Tuning a nanobody against a bacterial N-acetyltransferase

The starting design is a 122-residue nanobody that meets its target, a bacterial N-acetyltransferase, with all three CDR loops and part of its framework.

Target: MIQKQSWKDEIRILITDEENLGSVQISIPSYVSDIFGKADALIYALFVDDAHRRCGVAKRLLQLAEQQAKLNGVKIIGLEFNKDESESFVFEWYLNNGYKPFNKESNLLIKKI

Starting design: QVQLAESGGGLVQAGGSLRLSCAASGRTSSLYLMGWFRQAPGKERDFVAGIFVSTGRTYYADSVKGRFTITRDNYKNTLYLQMDSLKPEDTAVYYCKGSEDDEDEDVILDVWGQGTLVTVSS

Predicted complex (target, then binder):
């Protein structure tokens, strides 16, 4: 299920898995002005229910988010990743899905879509 | 390659208006995102306003919302910034930025204009 809300200067998209196993949210453009020029859109919250992790739901939701961003003219999608608050395999998972740090010190991961 | 050239800067009294132009030339069909940035003396370059070329959707920094309007003329390949209700805090060099999707090289390229000075006097 895809829910889209538009304001004068922002689109927010909520994508929910059809079996309600997870969701992802994106903002187009990124509403945080200090990341403009680094990414065209921001992924807020990619969530998958603990009992259904490793079932491909996260990757499907990520791909759907990227597709929706692309349909809205986005070429660079980003997300904030805090290594102190996340398990190390999650960082590698994003890298394996084509994301890279914006720079050495940044919590921002970006991908050309 | 795309080249950008700003014009329209100058000296204006507080409360006044000014219109900046950014003429794009070269392979302009690759531009997907354009915007205005500004840099006051001793400060970092800050975002002002942007526009997605394909959708025409605009967005603004909070400090300029309701006072500045970004537009783009598709026929002239020119980006505009209408600046109304100007304040001394708006004094800066204003830069036009374009982002290109270079499909042949599979990269996103940023291009900047040379800048145009806006001075707002009390």
């Amino acid at each position: 299920m895809i829910q889209k809300q538009s304001w004068k200067d922002e689109i927010r998209i909520l994508i929910t898995d059809e079996e309600n196993l997870g969701s992802v949210q994106i903002s187009i453009p990124s509403y945080v002005s200090d990341i403009f020029g680094k990414a065209d859109a921001l992924i807020y919250a990619l969530f998958v229910d603990d009992a259904h992790r490793r079932c491909g739901v996260a990757k499907r939701l990520l791909q759907l988010a990227e597709q929706q961003a692309k349909l809205n003219g986005v070429k660079i999608i980003g997300l904030e990743f805090n290594k102190d608050e996340s398990e190390s395999f999650v960082f590698e998972w994003y890298l394996n899905n084509g994301y890279k740090p914006f720079n050495k010190e940044s919590n921002l991961l970006i991908k050309k879509i | 390659q795309v080249q950008l050239a700003e014009s329209g800067g100058g000296l204006v009294q507080a409360g006044g208006s000014l219109r900046l132009s950014c003429a794009a030339s070269g392979r302009t069909s690759s531009l997907y995102l354009m915007g205005w940035f500004r840099q006051a003396p001793g400060k970092e370059r800050d975002f002002v306003a942007g526009i997605f070329v394909s959708t025409g959707r605009t967005y603004y920094a909070d400090s300029v919302k309701g006072r500045f309007t970004i537009t783009r003329d598709n026929y002239k390949n020119t980006l505009y910034l209408q600046m109304d209700s100007l304040k001394p805090e708006d004094t800066a060099v204003y830069y036009c930025k374009g982002s290109e999707d270079d499909e042949d090289e599979d990269v996103i390229l940023d291009v900047w204009g040379q800048g145009t000075l806006v001075t707002v006097s009390s």

Numbering runs sequentially along each chain, not by an antibody scheme. The binder's Leu33, Phe37, Phe47 and Tyr59 gather around the target's Phe36, while acidic residues in CDR3 face the target's Lys75 and Lys112. Every structure and outcome here comes from prediction, with no affinity measured. Each design modifies the current lead, the best so far, and is compared with it.

1. Q: Is the design with aspartate 106 to threonine predicted to bind more poorly than the current lead? A: Yes, it is. Asp106 in CDR3 forms a salt bridge with the target's Lys112, and the mutant finds no reliable binding position. Neutral threonine cannot supply that charge pairing, which may explain the loss.

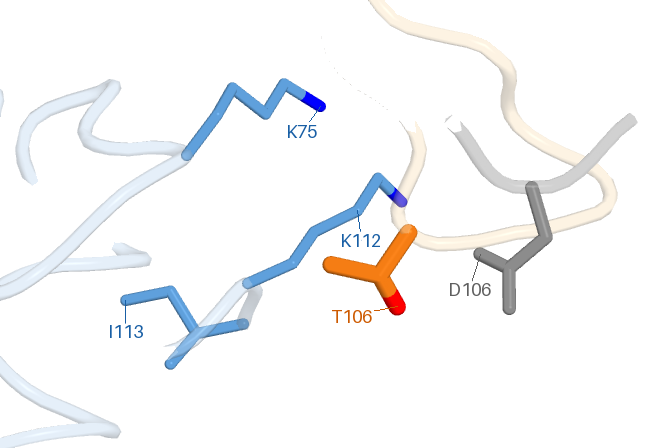
Aspartate 106 to threonine, overlaid on the earlier pose near target Lys75, Lys112 and Ile113, with the old side chain gray, the new one orange and target residues blue. The close-ups each come from a single predicted structure, whose polar contacts are dashed; the text follows the consensus of the predictions, so the two can differ.

2. Q: Does aspartate 101 to glutamate make a weaker binder? A: Yes, weaker in the prediction. Asp101 in CDR3 bridges to both Lys75 and Lys112 of the target. Glutamate keeps the charge but leaves the pose uncertain, suggesting that reach matters too.

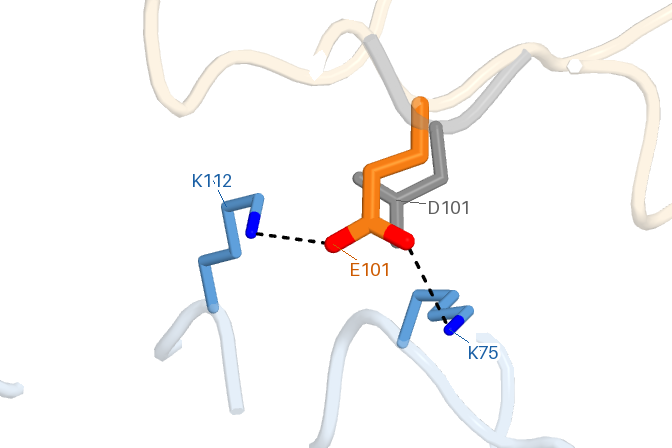
Aspartate 101 to glutamate, with target Lys75 and Lys112.

3. Q: Do aspartate 101 to serine and valine 107 to asparagine reduce affinity? A: Yes, predicted affinity drops. Serine removes the charge between the two target lysines, and asparagine replaces a CDR3 valine that only grazes Lys112. No dependable pose emerges. The lost salt bridges are the likelier cause, but the mutations come together.

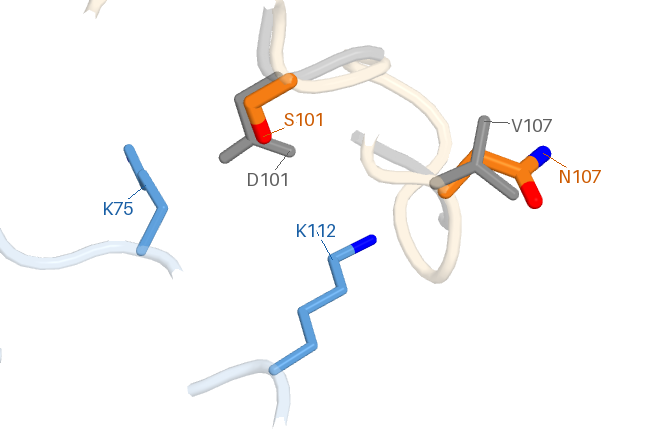
Aspartate 101 to serine and valine 107 to asparagine, with target Lys75 and Lys112.

4. Q: Does tyrosine 32 to glutamate weaken the interaction? A: Yes, the modelled interaction weakens. Tyr32 in CDR1 hydrogen-bonds to the target's Asp40 and rests against both it and Lys75. The mutant's placement is unresolved, plausibly because glutamate removes the ring and brings negative charge toward Asp40.

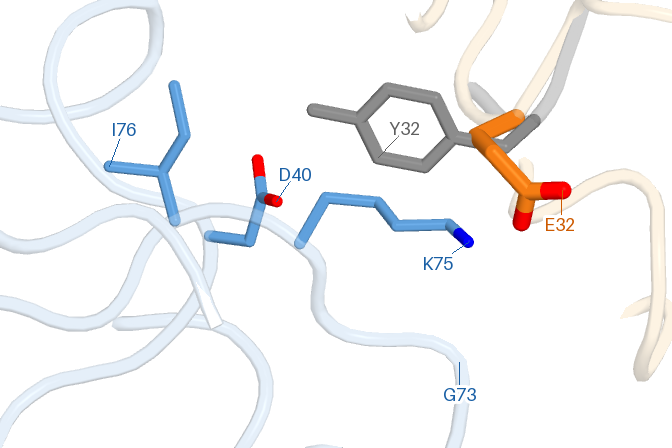
Tyrosine 32 to glutamate, overlaid on the earlier pose near target Asp40, Gly73, Lys75 and Ile76.

5. Q: Could isoleucine 108 to glutamine cost the binder some grip? A: Yes, the predicted grip loosens. Ile108 in CDR3 nestles against the target's Lys75, Ile76 and Lys112. Glutamine yields no trustworthy pose, and its polar amide is probably a poor partner for Ile76 and the lysines' hydrocarbon stems.

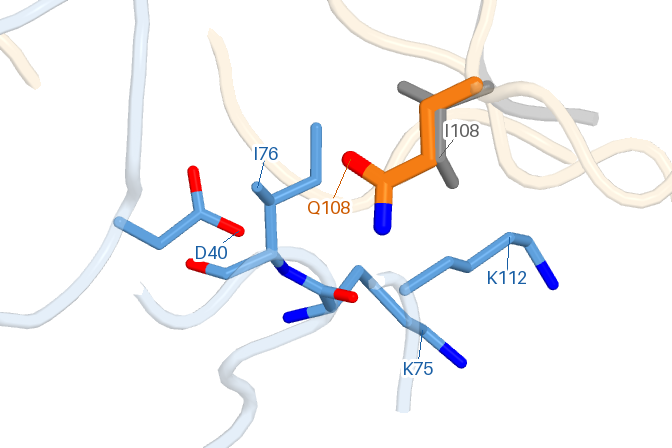
Isoleucine 108 to glutamine, overlaid on the earlier pose near target Asp40, Lys75, Ile76 and Lys112.

6. Q: Does the design with arginine 57 to asparagine bind more poorly? A: No, predicted binding is comparable. Arg57 in CDR2 lies against the target's Ile11, which the shorter asparagine only brushes. That contact seems to contribute little here, and the lead keeps arginine.

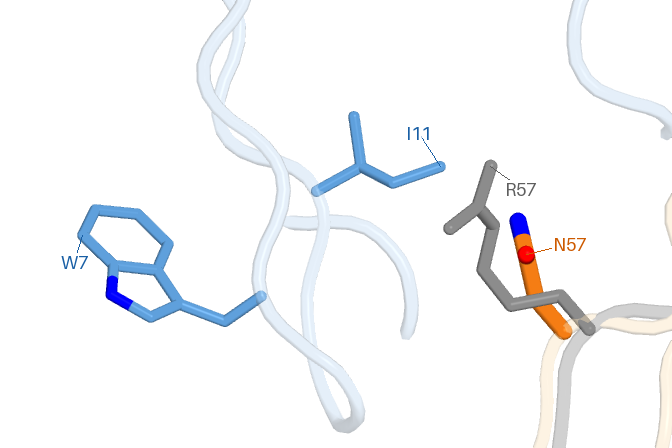
Arginine 57 to asparagine, with target Trp7 and Ile11.

7. Q: Does phenylalanine 52 to tyrosine make a weaker binder? A: Yes, it is computed to be weaker. Phe52 in CDR2 sits against the target's Asp40 and Gly73, and tyrosine leaves the complex poorly defined. There may be no room for the extra hydroxyl.

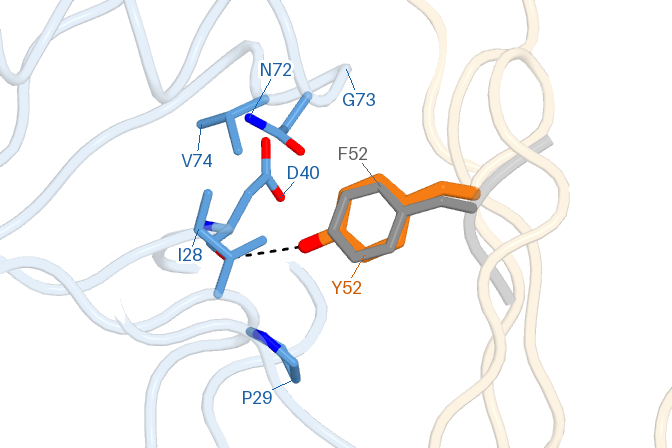
Phenylalanine 52 to tyrosine, with target Ile28, Pro29, Asp40, Asn72, Gly73 and Val74.

8. Q: Do threonine 55 to valine and isoleucine 108 to valine reduce affinity? A: No, they raise predicted affinity, and both enter the current lead. In CDR2, Thr55 skims the target's Asn72, while Val55 skims Leu71 as well. Val108 keeps Ile76 and Lys112 but lets go of Lys75. These small shifts don't explain the gain, and neither mutation can be credited alone.

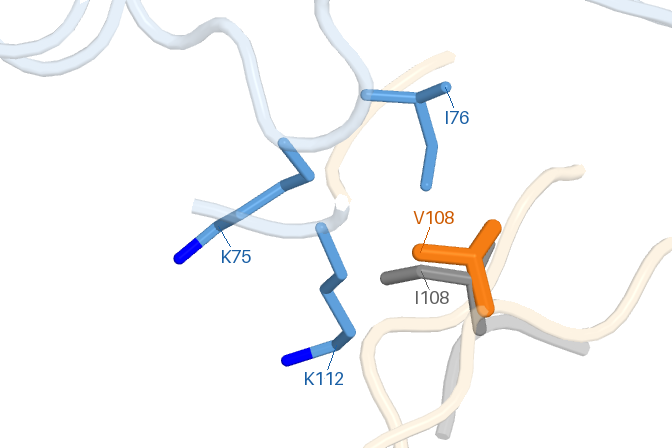
Isoleucine 108 to valine, with target Lys75, Ile76 and Lys112.

9. Q: Do serine 54 to lysine and aspartate 101 to alanine weaken the interaction? A: Yes, the predicted interaction is far weaker. Ser54 in CDR2 has no lasting target contact, whereas Asp101 holds two salt bridges that alanine cannot make. The pose becomes unreliable, consistent with the earlier mutations at 101, although the new lysine may share the blame.

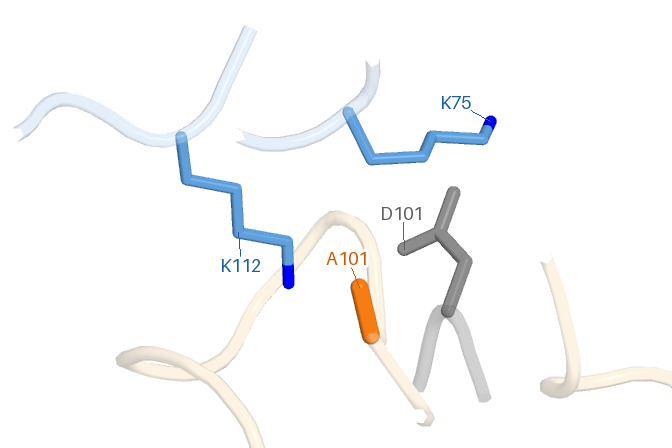
Aspartate 101 to alanine, with target Lys75 and Lys112.

10. Q: Could aspartate 106 to glutamate and valine 108 to arginine cost some grip? A: No, the modelled grip stays about the same, so neither is kept. Glu106 trades the target's Lys112 for a salt bridge with Lys100. Arg108 leaves Ile76 and Lys112 to lie against Phe36, hydrogen-bond to the backbone of Phe36 and Gly37, and pair with Asp40. The binder's Asp102 and Glu105 also gain backbone hydrogen bonds to Lys112. Gains and losses may simply cancel.

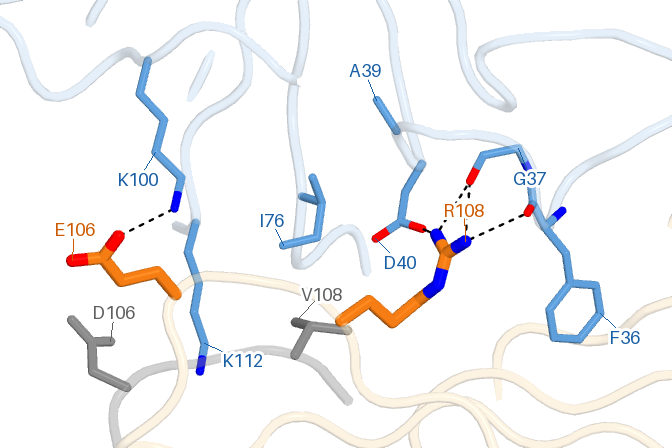
Valine 108 to arginine and aspartate 106 to glutamate, with target Phe36, Gly37, Ala39, Asp40, Ile76, Lys100 and Lys112.

11. Q: Does the design with serine 99 to arginine bind more poorly? A: No, it is predicted to bind far more strongly and becomes the current lead. Ser99 in CDR3 hardly reaches the target's Phe36. Arginine lies along it, hydrogen-bonds to the backbone of Phe36 and Gly37, and forms a salt bridge with Asp40. Its positive tip suits those carbonyls and the acid, apparently outweighing some packing lost elsewhere. Arg108 reached the same site, but this design keeps a valine beside Ile76.

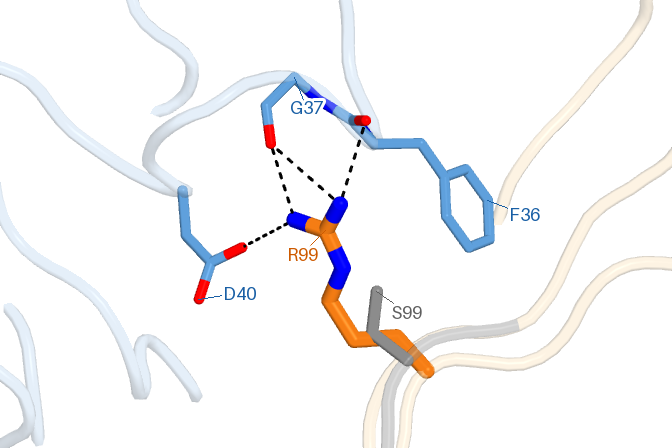
Serine 99 to arginine, with target Phe36, Gly37 and Asp40.

12. Q: Does tyrosine 59 to phenylalanine make a weaker binder? A: No, a stronger one by prediction, and the lead adopts it. Without its hydroxyl, this CDR2 ring leaves the target's Asp9 but stays on nonpolar Pro29 and Ile35. The binder seems to settle differently: Phe47 regains the target's Phe36, Phe52 regains Ile28, and the backbone of Tyr60 hydrogen-bonds to Tyr31, though Arg99 loses its bond to the Phe36 backbone.

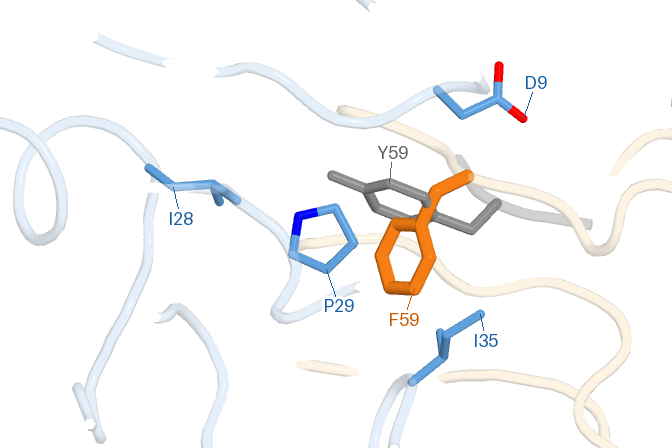
Tyrosine 59 to phenylalanine, with target Asp9, Ile28, Pro29 and Ile35.

13. Q: Does valine 108 to alanine reduce affinity? A: Yes, computed affinity falls. Alanine still meets the target's Ile76, but offers less nonpolar surface. Three framework contacts also disappear: the binder's Phe47, Tyr60 and Asp62 lose their links to Phe36, Tyr31 and Lys8, respectively, hinting at a shift across the interface.

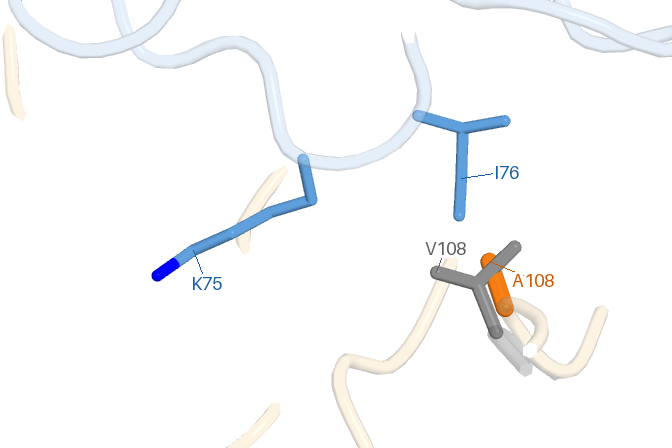
Valine 108 to alanine, with target Lys75 and Ile76.

14. Q: Does valine 108 to proline weaken the interaction? A: Yes, the predicted interaction weakens. Proline also keeps touching the target's Ile76, yet the same three framework contacts go. Mere contact seems insufficient, and valine's branched shape may seat the loop better than alanine or proline.

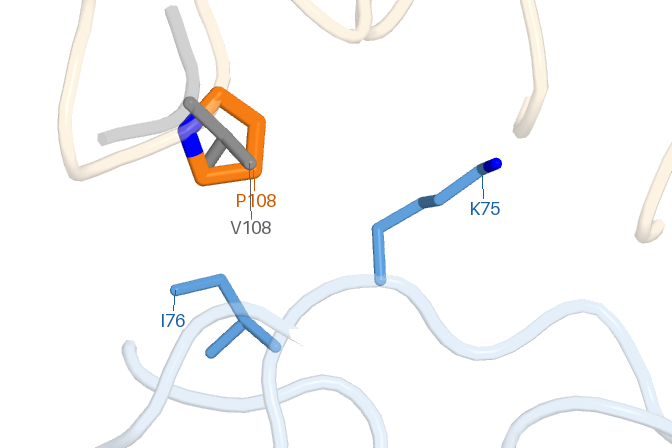
Valine 108 to proline, with target Lys75 and Ile76.

15. Q: Could arginine 99 to serine cost some grip? A: Yes, the computed grip loosens. This reversal gives up arginine's contacts with the target's Phe36, Gly37 and Asp40, and serine holds nothing consistently. The binder's Lys97 also loses its hydrogen bond to the Phe36 backbone. The result supports Arg99 as an anchor.

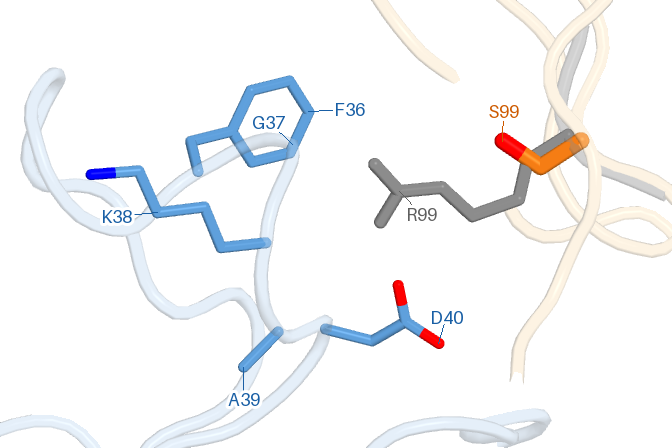
Arginine 99 to serine, with target Phe36, Gly37, Lys38, Ala39 and Asp40.

16. Q: Does the design with aspartate 101 to glycine bind more poorly? A: Yes, according to the prediction. Glycine makes a backbone hydrogen bond to the target's Lys75, but both salt bridges vanish, as does the backbone bond from the binder's Val107 to Lys112. Even with Arg99 present, the aspartate appears to matter.

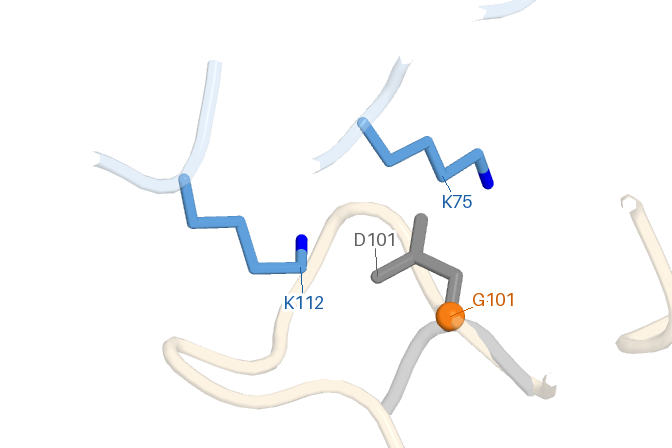
Aspartate 101 to glycine, with target Lys75 and Lys112.

17. Q: Do serine 29 to aspartate and valine 107 to leucine make a weaker binder? A: Yes, a weaker one is predicted. Position 29 in CDR1 makes no regular target contact either way. Leu107 loses valine's backbone hydrogen bond to the target's Lys112 and only grazes Lys100, Ile110 and Lys112. The framework links to Tyr31 and Lys8 also go. Leucine is the more obvious suspect, but it is not tested alone.

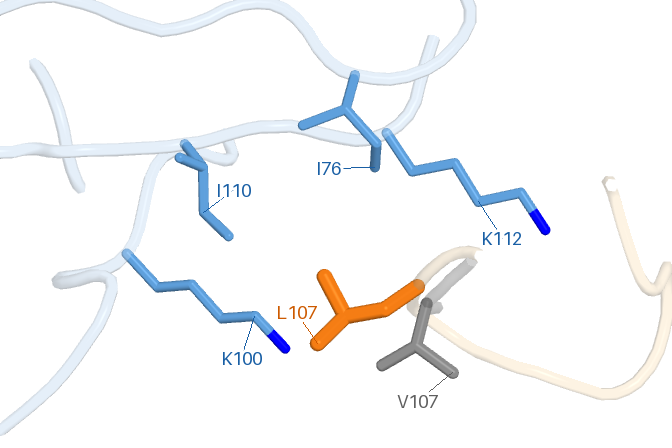
Valine 107 to leucine, with target Ile76, Lys100, Ile110 and Lys112.

18. Q: Do arginine 57 to glutamine and valine 107 to leucine reduce affinity? A: Yes, modelled affinity declines. In this lead, Arg57 hydrogen-bonds to the backbone of the target's Asp9 and Ile28, while glutamine keeps only the Ile11 contact. Leu107 retains its bond to Lys112 this time, but the framework links to Phe36, Tyr31 and Lys8 weaken as Phe47, Tyr60 and Asp62 lose those contacts. Since asparagine was tolerated at 57 earlier, and leucine appears in another weaker design, the cause remains unsettled.

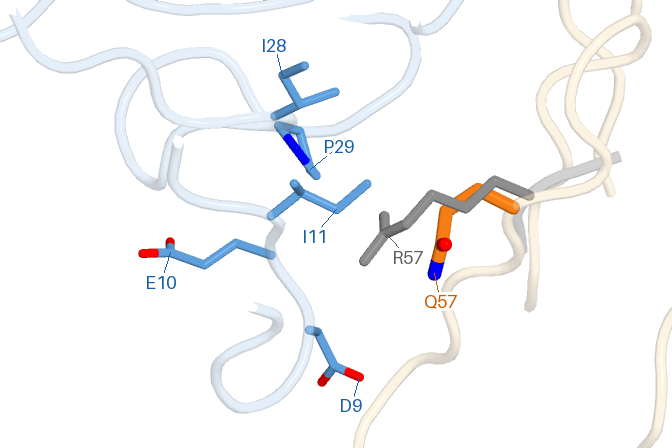
Arginine 57 to glutamine, with target Asp9, Glu10, Ile11, Ile28 and Pro29.

The best design overall is number 12, which carries threonine 55 to valine, tyrosine 59 to phenylalanine, serine 99 to arginine and isoleucine 108 to valine. It is predicted to bind far better than the start, with a confidently modelled interface.

Final design: QVQLAESGGGLVQAGGSLRLSCAASGRTSSLYLMGWFRQAPGKERDFVAGIFVSVGRTFYADSVKGRFTITRDNYKNTLYLQMDSLKPEDTAVYYCKGREDDEDEDVVLDVWGQGTLVTVSS

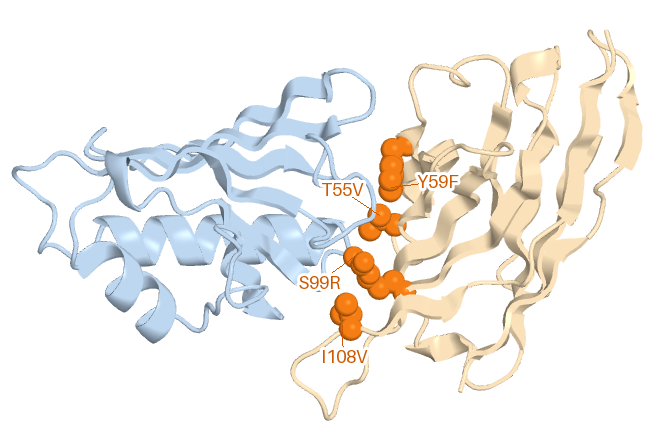
The whole final complex, with the target pale blue, the binder pale orange and side chains that differ from the start as orange spheres.

So what does this target want? The predictions favor nonpolar side chains around its Phe36, supplied by the binder's Leu33, Phe37 and Phe47, and an arginine at 99 that reaches the target's Gly37 backbone and Asp40. They favor tyrosine at 32 beside that same acid, and phenylalanine over tyrosine at both 52 and 59.

In CDR3, the preference is for aspartate at 101 between the target's Lys75 and Lys112, an acid at 106 within reach of Lys100 or Lys112, and a branched nonpolar residue such as valine at 108 against Ile76. Val55, Arg57 and Val107 are reasonable to keep, though their individual value is unclear.

The predictions argue against lengthening or neutralizing Asp101, shrinking Arg99, putting glutamate at 32 or threonine at 106, and using glutamine, alanine or proline at 108.